Biochemist: The target is 3-hydroxybutyryl-CoA dehydrogenase from Chloroflexota, possibly one domain of it: MKVAIAGERPFVQEIGKLCVEAGHDTVVYLVEDFHSAVQSGWAMPEAANADVAIELHNETAASKEELLVSLGAAIPPNALLFTSALATSVTQAASWVRNPERVIGFGVVPPIKRQGIVELAKGLLTTDETLERAMQFAATMNYESVVVADGPGLVRARTICCLINEAAGALLEGVATAADIDKAMKLGTNYPYGPLEWGDYIGLDTVLGVMNGLFNEWGEDRYRPSPMLKRLVQARKLGRKTGAGFYQYEKS

The starting binder is this nanobody: EVQLVESGGGVVQPGGSLRLSCAASGFTVSDYVMYWYRQAAGIERELIARILTDGTTNYVDSVKGRFTISRDNSENTMYLQMNSLRAEDTGLYYCAKNEYPNARFPELIWGQGTLVTVSS

Folding the sequences together gives this model.
Amino acid sequence: MKVAIAGERPFVQEIGKLCVEAGHDTVVYLVEDFHSAVQSGWAMPEAANADVAIELHNETAASKEELLVSLGAAIPPNALLFTSALATSVTQAASWVRNPERVIGFGVVPPIKRQGIVELAKGLLTTDETLERAMQFAATMNYESVVVADGPGLVRARTICCLINEAAGALLEGVATAADIDKAMKLGTNYPYGPLEWGDYIGLDTVLGVMNGLFNEWGEDRYRPSPMLKRLVQARKLGRKTGAGFYQYEKS
Amino acid sequence: EVQLVESGGGVVQPGGSLRLSCAASGFTVSDYVMYWYRQAAGIERELIARILTDGTTNYVDSVKGRFTISRDNSENTMYLQMNSLRAEDTGLYYCAKNEYPNARFPELIWGQGTLVTVSS
């Protein structure tokens, strides 16, 4: 299939690679270059021939809206449009796009694996046909689909980010060291990562975005971001990608 | 080891012609989308031509009808035939490839460049 991907690093490269390995004819746009790339005067605006578009931009709701408006206008009216449902609900993302019935949400939580399970969510305007098309596309990528209800972070990102936020609170309150919090959680849950090291792997800006999305959606204090998480993001200590987050990393 | 080596640059008068070569090693040219970029002094590199895996070619308007991108699979080499050269065509010319077969990603693998000077 012809696949157009637009968003931010490293998500666009990771998903783009999976699409290429699955045999799809794949084009990748960075959000900062998207308008210029679409308007460039190449003999075929490649987005205009897409069967599937994948949006992977979650820095802010405003920048996500801007990208989705532009992407939705650039692709064919019936092209399947995946939106990354982290900080923004599928219904909200679909409300920004022409032909919102073609919009399907999916869950992305780093590390992105070559195969496994993908969460798919309909917004209020999404058709059952769109969901069926999304499940068929996911199968081309060697993903089994799990259909979940709409909401910021779906199931995995919501749950993991709430766990990270609670662990950040425990760290701020001096309950234990970061290493001991992560050790206790890994040994107690059999999860592959402790919450603080997992937050550093995901990116603390992404974790904060999910917590803010949940807080805006539900208005409940349990979703309020920990001051520790907010301060680390303000200091640009975003985890592995910046060499520092809850932990210090060697830049490599 | 993946390598791209440009050659065929030189000094030419306006209206003249040059043929640039991009010799590839470590990969098969026809399996990848291949590009020509140019860089004038003090300006960012600009994409000027590409050839897709199916042989489809694309050009920017400023070179369309004057430049022809091609490849020779037996020599594992891409070419840029430049005709009706103008002063504004002066610059350093690079060949580039995508990292993956059958893909158009923002990250490219670059050659070293070959200089083209169009002057009277």

How does it sit?

Structural biologist: All the structures and binding outcomes here are computational estimates, not measurements. The binder's CDR3 loop lies along a target strand. Its R104 pairs backbone to backbone with target T26 and V28 and forms salt bridges with target D25 and E46. Binder Y100, A103 and F105 rest on the neighboring target helix around V20, while binder L47, R50 and N58 gather around the target's W42.

Biochemist: What does Y100R/R104Y/F105W do to the binder?

Structural biologist: Predicted binding is weaker. The pose shifts, and position 104 trades its salt bridges and backbone pairing for packing on target Y29. Binder W105 lies against target R9 and L30, and R100 only grazes target V20. The three effects can't be separated.

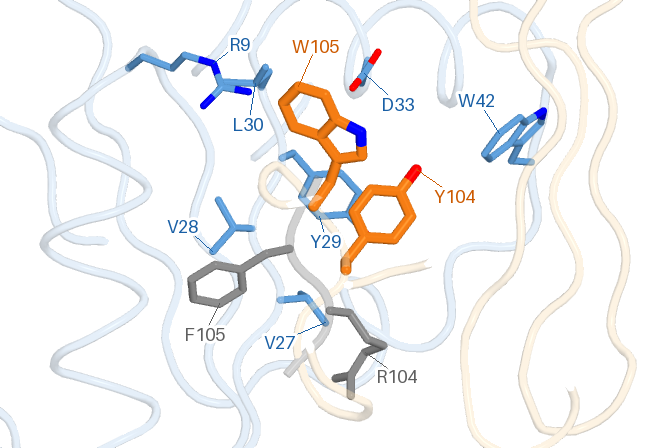
R104Y and F105W near target R9, Y29 and L30, with old side chains gray, new ones orange and target residues blue. Each close-up shows one of several predicted models, with close polar atoms joined by dashes; the text counts only contacts that most of the models share.

Biochemist: And Y100D/R104Y/F105G?

Structural biologist: That candidate ranks far lower than the start, with no reliable pose. Losing two aromatic rings from the target helix may contribute, but there are no new contacts to confirm it.

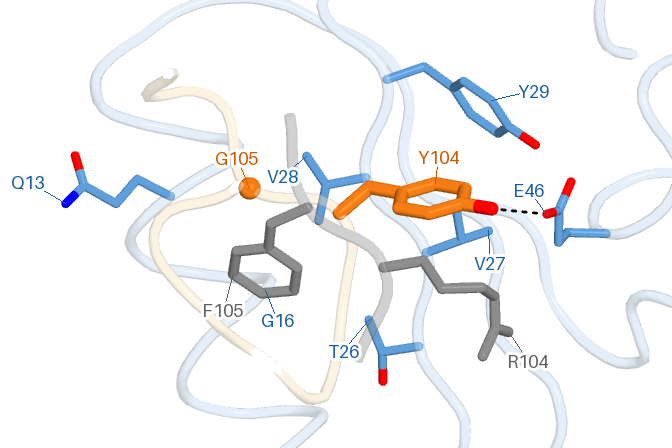
R104Y and F105G beside target G16, T26, V28 and E46.

Biochemist: How about Y100I/N102L/P106V?

Structural biologist: It is computed to be very unfavorable. Originally, binder Y100 leans on target K17 and V20, P106 meets target V28 and L30, and N102 skims the surface. The altered binder can't be placed confidently, so the cause stays open.

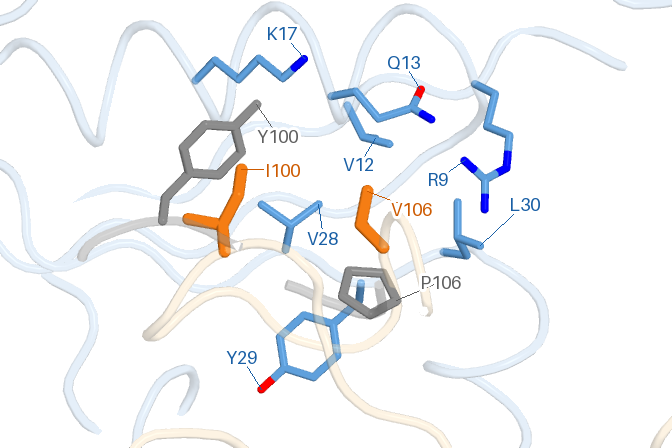
P106V and Y100I with target K17, V28 and L30.

Biochemist: What happens with R104H alone?

Structural biologist: It ranks lower. Histidine keeps the backbone pairing and the packing on target V27 and E46, but both salt bridges give way to a hydrogen bond with E46. Its polar ring seems to offer too little in exchange.

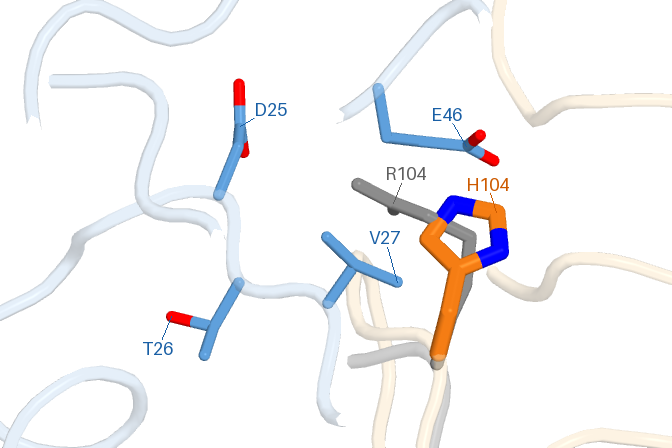
R104H among target D25, T26, V27 and E46.

Biochemist: And P101Y?

Structural biologist: Predicted binding is much weaker, and the pose is uncertain. The proline hardly reaches target V20, so direct contact explains little. Its rigid ring may help shape CDR3.

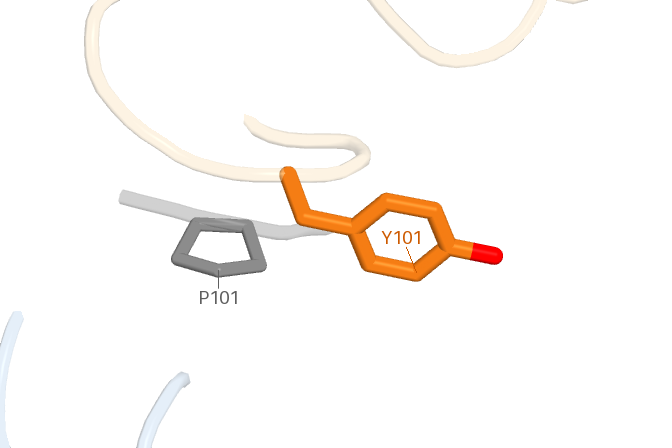
P101Y, with no target residue close enough to be drawn.

Biochemist: What about R50L/E99L/P106F?

Structural biologist: This candidate ranks higher and becomes the current lead. Where proline touched target V28 and L30, F106 spans target Q13, G16, K17, V20 and V28. Glycine has no side chain, so G16 plausibly leaves room for a ring between helix and strand. Binder F105 moves off that helix onto target V27, Y29 and W42. L50 keeps the contact with target W42 but gives up arginine's salt bridge to target E46, and L99 makes no lasting contact. No single replacement can take the credit.

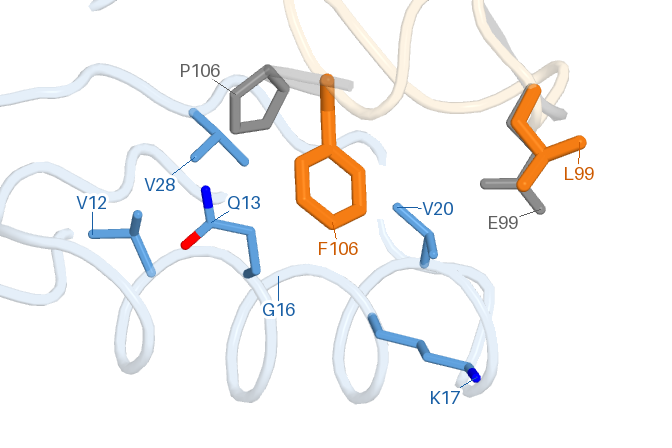
P106F and E99L with target Q13, G16, K17, V20 and V28, the old binder laid onto the new pose.

Biochemist: Building on that, what does F105M do?

Structural biologist: Predicted binding becomes much weaker. Methionine leaves target V27, Y29 and W42 for G16 and V28. The pose shifts, and binder N102 loses its hydrogen bonds to the backbone of target V20 and H24. The flat ring may hold the loop in register better than a flexible chain.

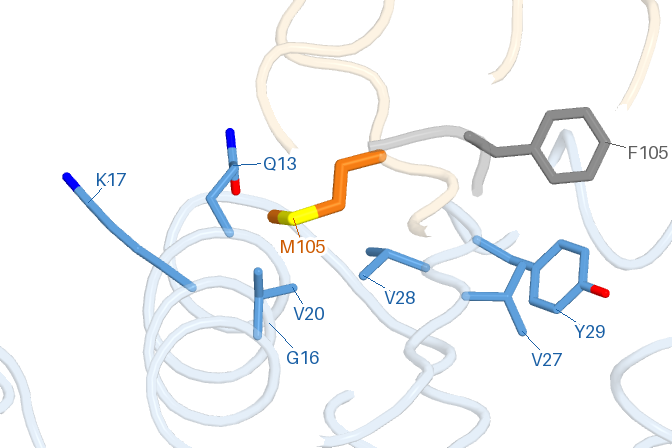
F105M near target G16, V27, V28 and Y29.

Biochemist: And N58E, in CDR2?

Structural biologist: It ranks far lower than the current lead. Asparagine rests on target W42, whereas glutamate sits against target P45, close to the negatively charged E46. Binder R104 also loses its salt bridge to target D25. Charge repulsion is a likely cost in this arrangement.

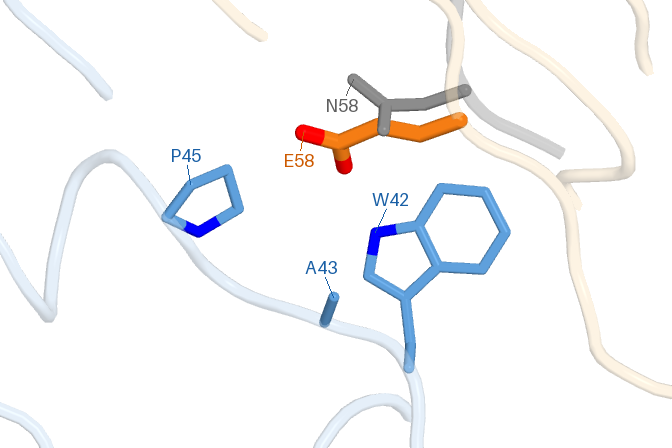
N58E beside target W42, A43 and P45.

Biochemist: How does N102H fare?

Structural biologist: That replacement is computed to be strongly unfavorable. Backbone pairing with target T26 survives, but the packing on target V20 goes, as do the hydrogen bonds to the backbone of V20 and H24. A ring apparently can't reproduce the small amide's geometry.

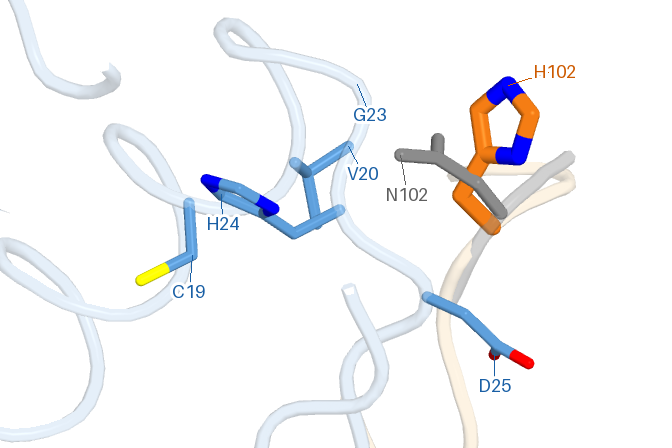
N102H next to target V20, G23 and H24.

Biochemist: What comes of Y100H/R104S/F106L?

Structural biologist: Predicted binding is weaker. H100 still touches target V20, and S104 keeps the backbone pairing, with a hydrogen bond to target E46 instead of the salt bridges. L106 no longer reaches target V20. Smaller side chains may fill the interface less well, even though binder E107 gains a salt bridge to target K17.

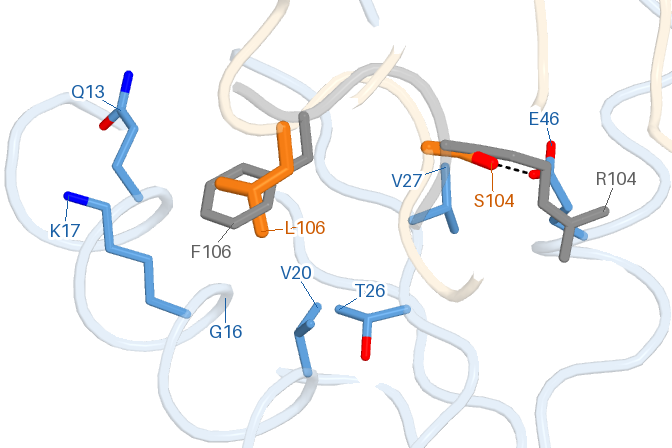
F106L and R104S with target K17, V20, T26 and E46.

Biochemist: And R104I?

Structural biologist: Predicted binding is stronger, making this the current lead. Both salt bridges disappear, and binder L50 and N58 lose touch with target W42, yet the backbone pairing and the packing on target V27 and E46 remain. The contacts alone don't explain the gain. Isoleucine is hydrophobic and beta-branched, so it may suit a strand beside valine better than arginine, histidine or serine does.

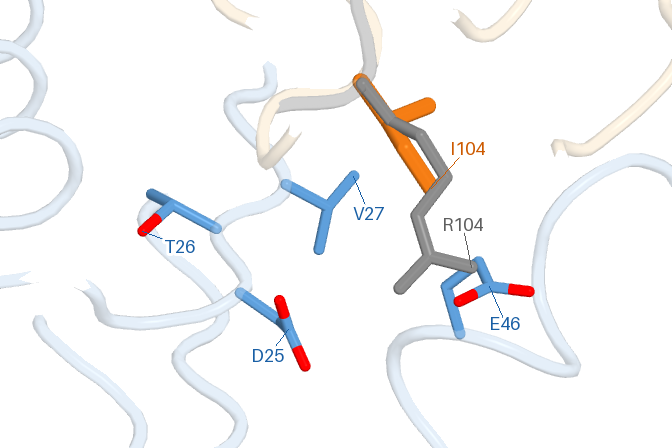
R104I among target D25, T26, V27 and E46.

Biochemist: What does N102L do by itself?

Structural biologist: It ranks far lower, with no dependable pose. Leucine is about asparagine's size, but its side chain can't hydrogen-bond to the backbone of target V20 and H24. Together with the histidine result, that suggests the amide matters.

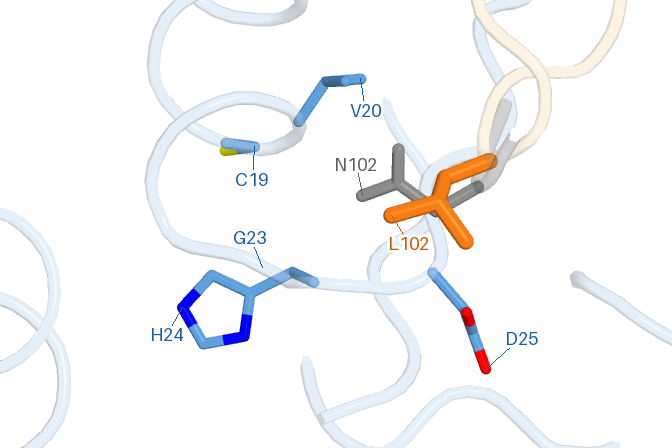
N102L next to target V20, G23 and H24.

Biochemist: What about N58E again, now with I104 present?

Structural biologist: Here it is computed to be favorable, and it joins the current lead. Binder N58 has no stable contact in this background, while E58 lies against target W42 and hydrogen-bonds to the backbone of target A43. Binder L50 regains target W42, and I104 reaches target A43. The two N58E candidates differ only at 104, so that residue probably influences where the glutamate can settle.

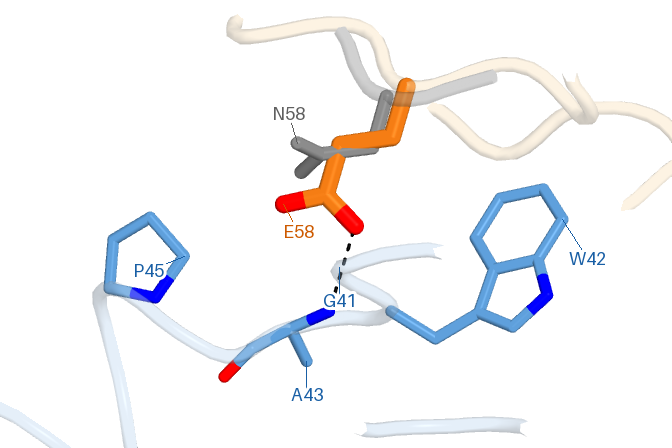
N58E beside target G41, W42, A43 and P45.

Biochemist: And L50F?

Structural biologist: The candidate ranks lower. Phenylalanine touches target A43 as well as W42, but binder E58 loses its hydrogen bond to A43, and I104 loses its packing there. The larger ring seems to crowd its neighbors.

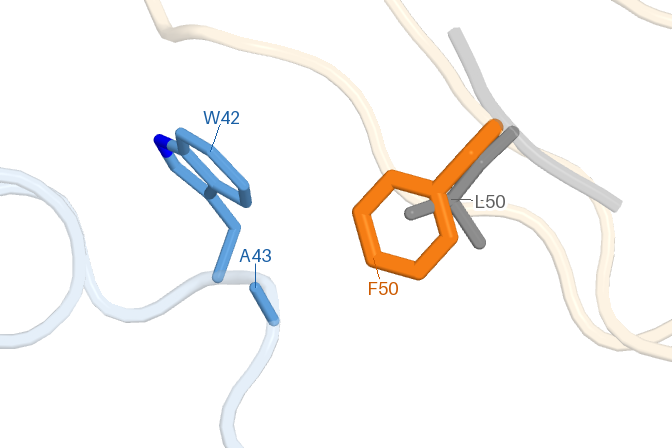
L50F with target W42 and A43.

Biochemist: How about L50R/F105Y/F106H?

Structural biologist: Predicted binding is far weaker, and no trustworthy pose emerges. All three replacements add polarity where hydrophobic side chains cover target W42, V27 or V20. That could be costly, though their shares are unknown.

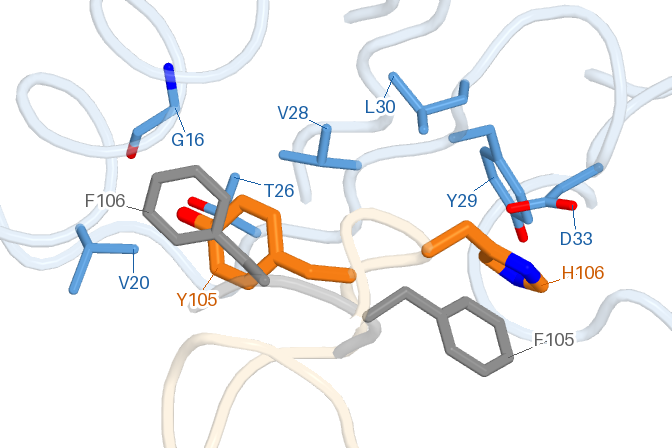
F105Y and F106H near target G16, V20, V28 and Y29.

Biochemist: And A103F?

Structural biologist: It is computed to be highly unfavorable, leaving the binder's placement unresolved. Alanine only brushes target V20 and T26, but it lies between two binder residues that pair with the target strand. There may be no room for a ring.

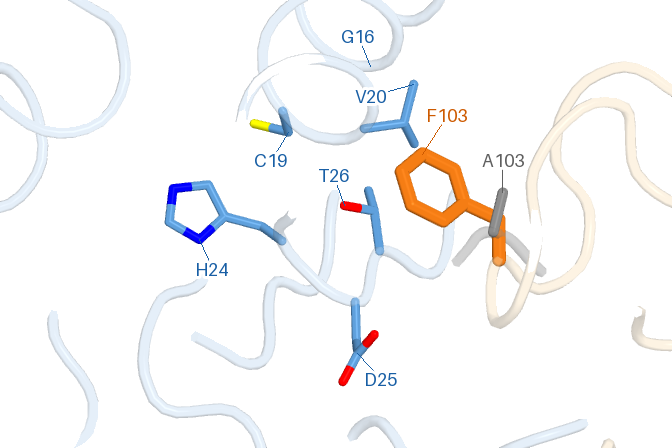
A103F near target C19, V20 and T26, the variant laid onto the earlier design's pose.

Biochemist: Which design is best overall?

Structural biologist: The one carrying R50L/N58E/E99L/R104I/P106F. It ranks far higher than the start, and its interface is confidently predicted: EVQLVESGGGVVQPGGSLRLSCAASGFTVSDYVMYWYRQAAGIERELIALILTDGTTEYVDSVKGRFTISRDNSENTMYLQMNSLRAEDTGLYYCAKNLYPNAIFFELIWGQGTLVTVSS

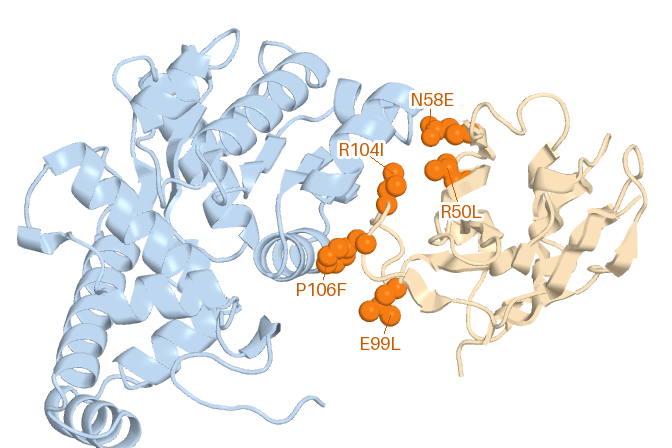
The whole final complex, with the target pale blue, the binder pale orange and side chains that differ from the start as orange spheres.

Biochemist: So what does this target want from a binder?

Structural biologist: The predictions favor a CDR3 whose backbone pairs with the target strand at T26 and V28. On the binder, that goes with asparagine at 102 for hydrogen bonds to the target backbone, and isoleucine at 104 in preference to a salt-bridging arginine. They favor phenylalanine at 105, against target V27, Y29 and W42, and apparently at 106, between helix and strand, although 106 never changes alone.

Around target W42, they favor leucine over phenylalanine at binder position 50, and glutamate at 58 when 104 is isoleucine, but not when it is arginine. They argue against large rings in place of binder P101 or A103, against losing the amide at 102, and, less certainly, against smaller or more polar side chains at 105 and 106.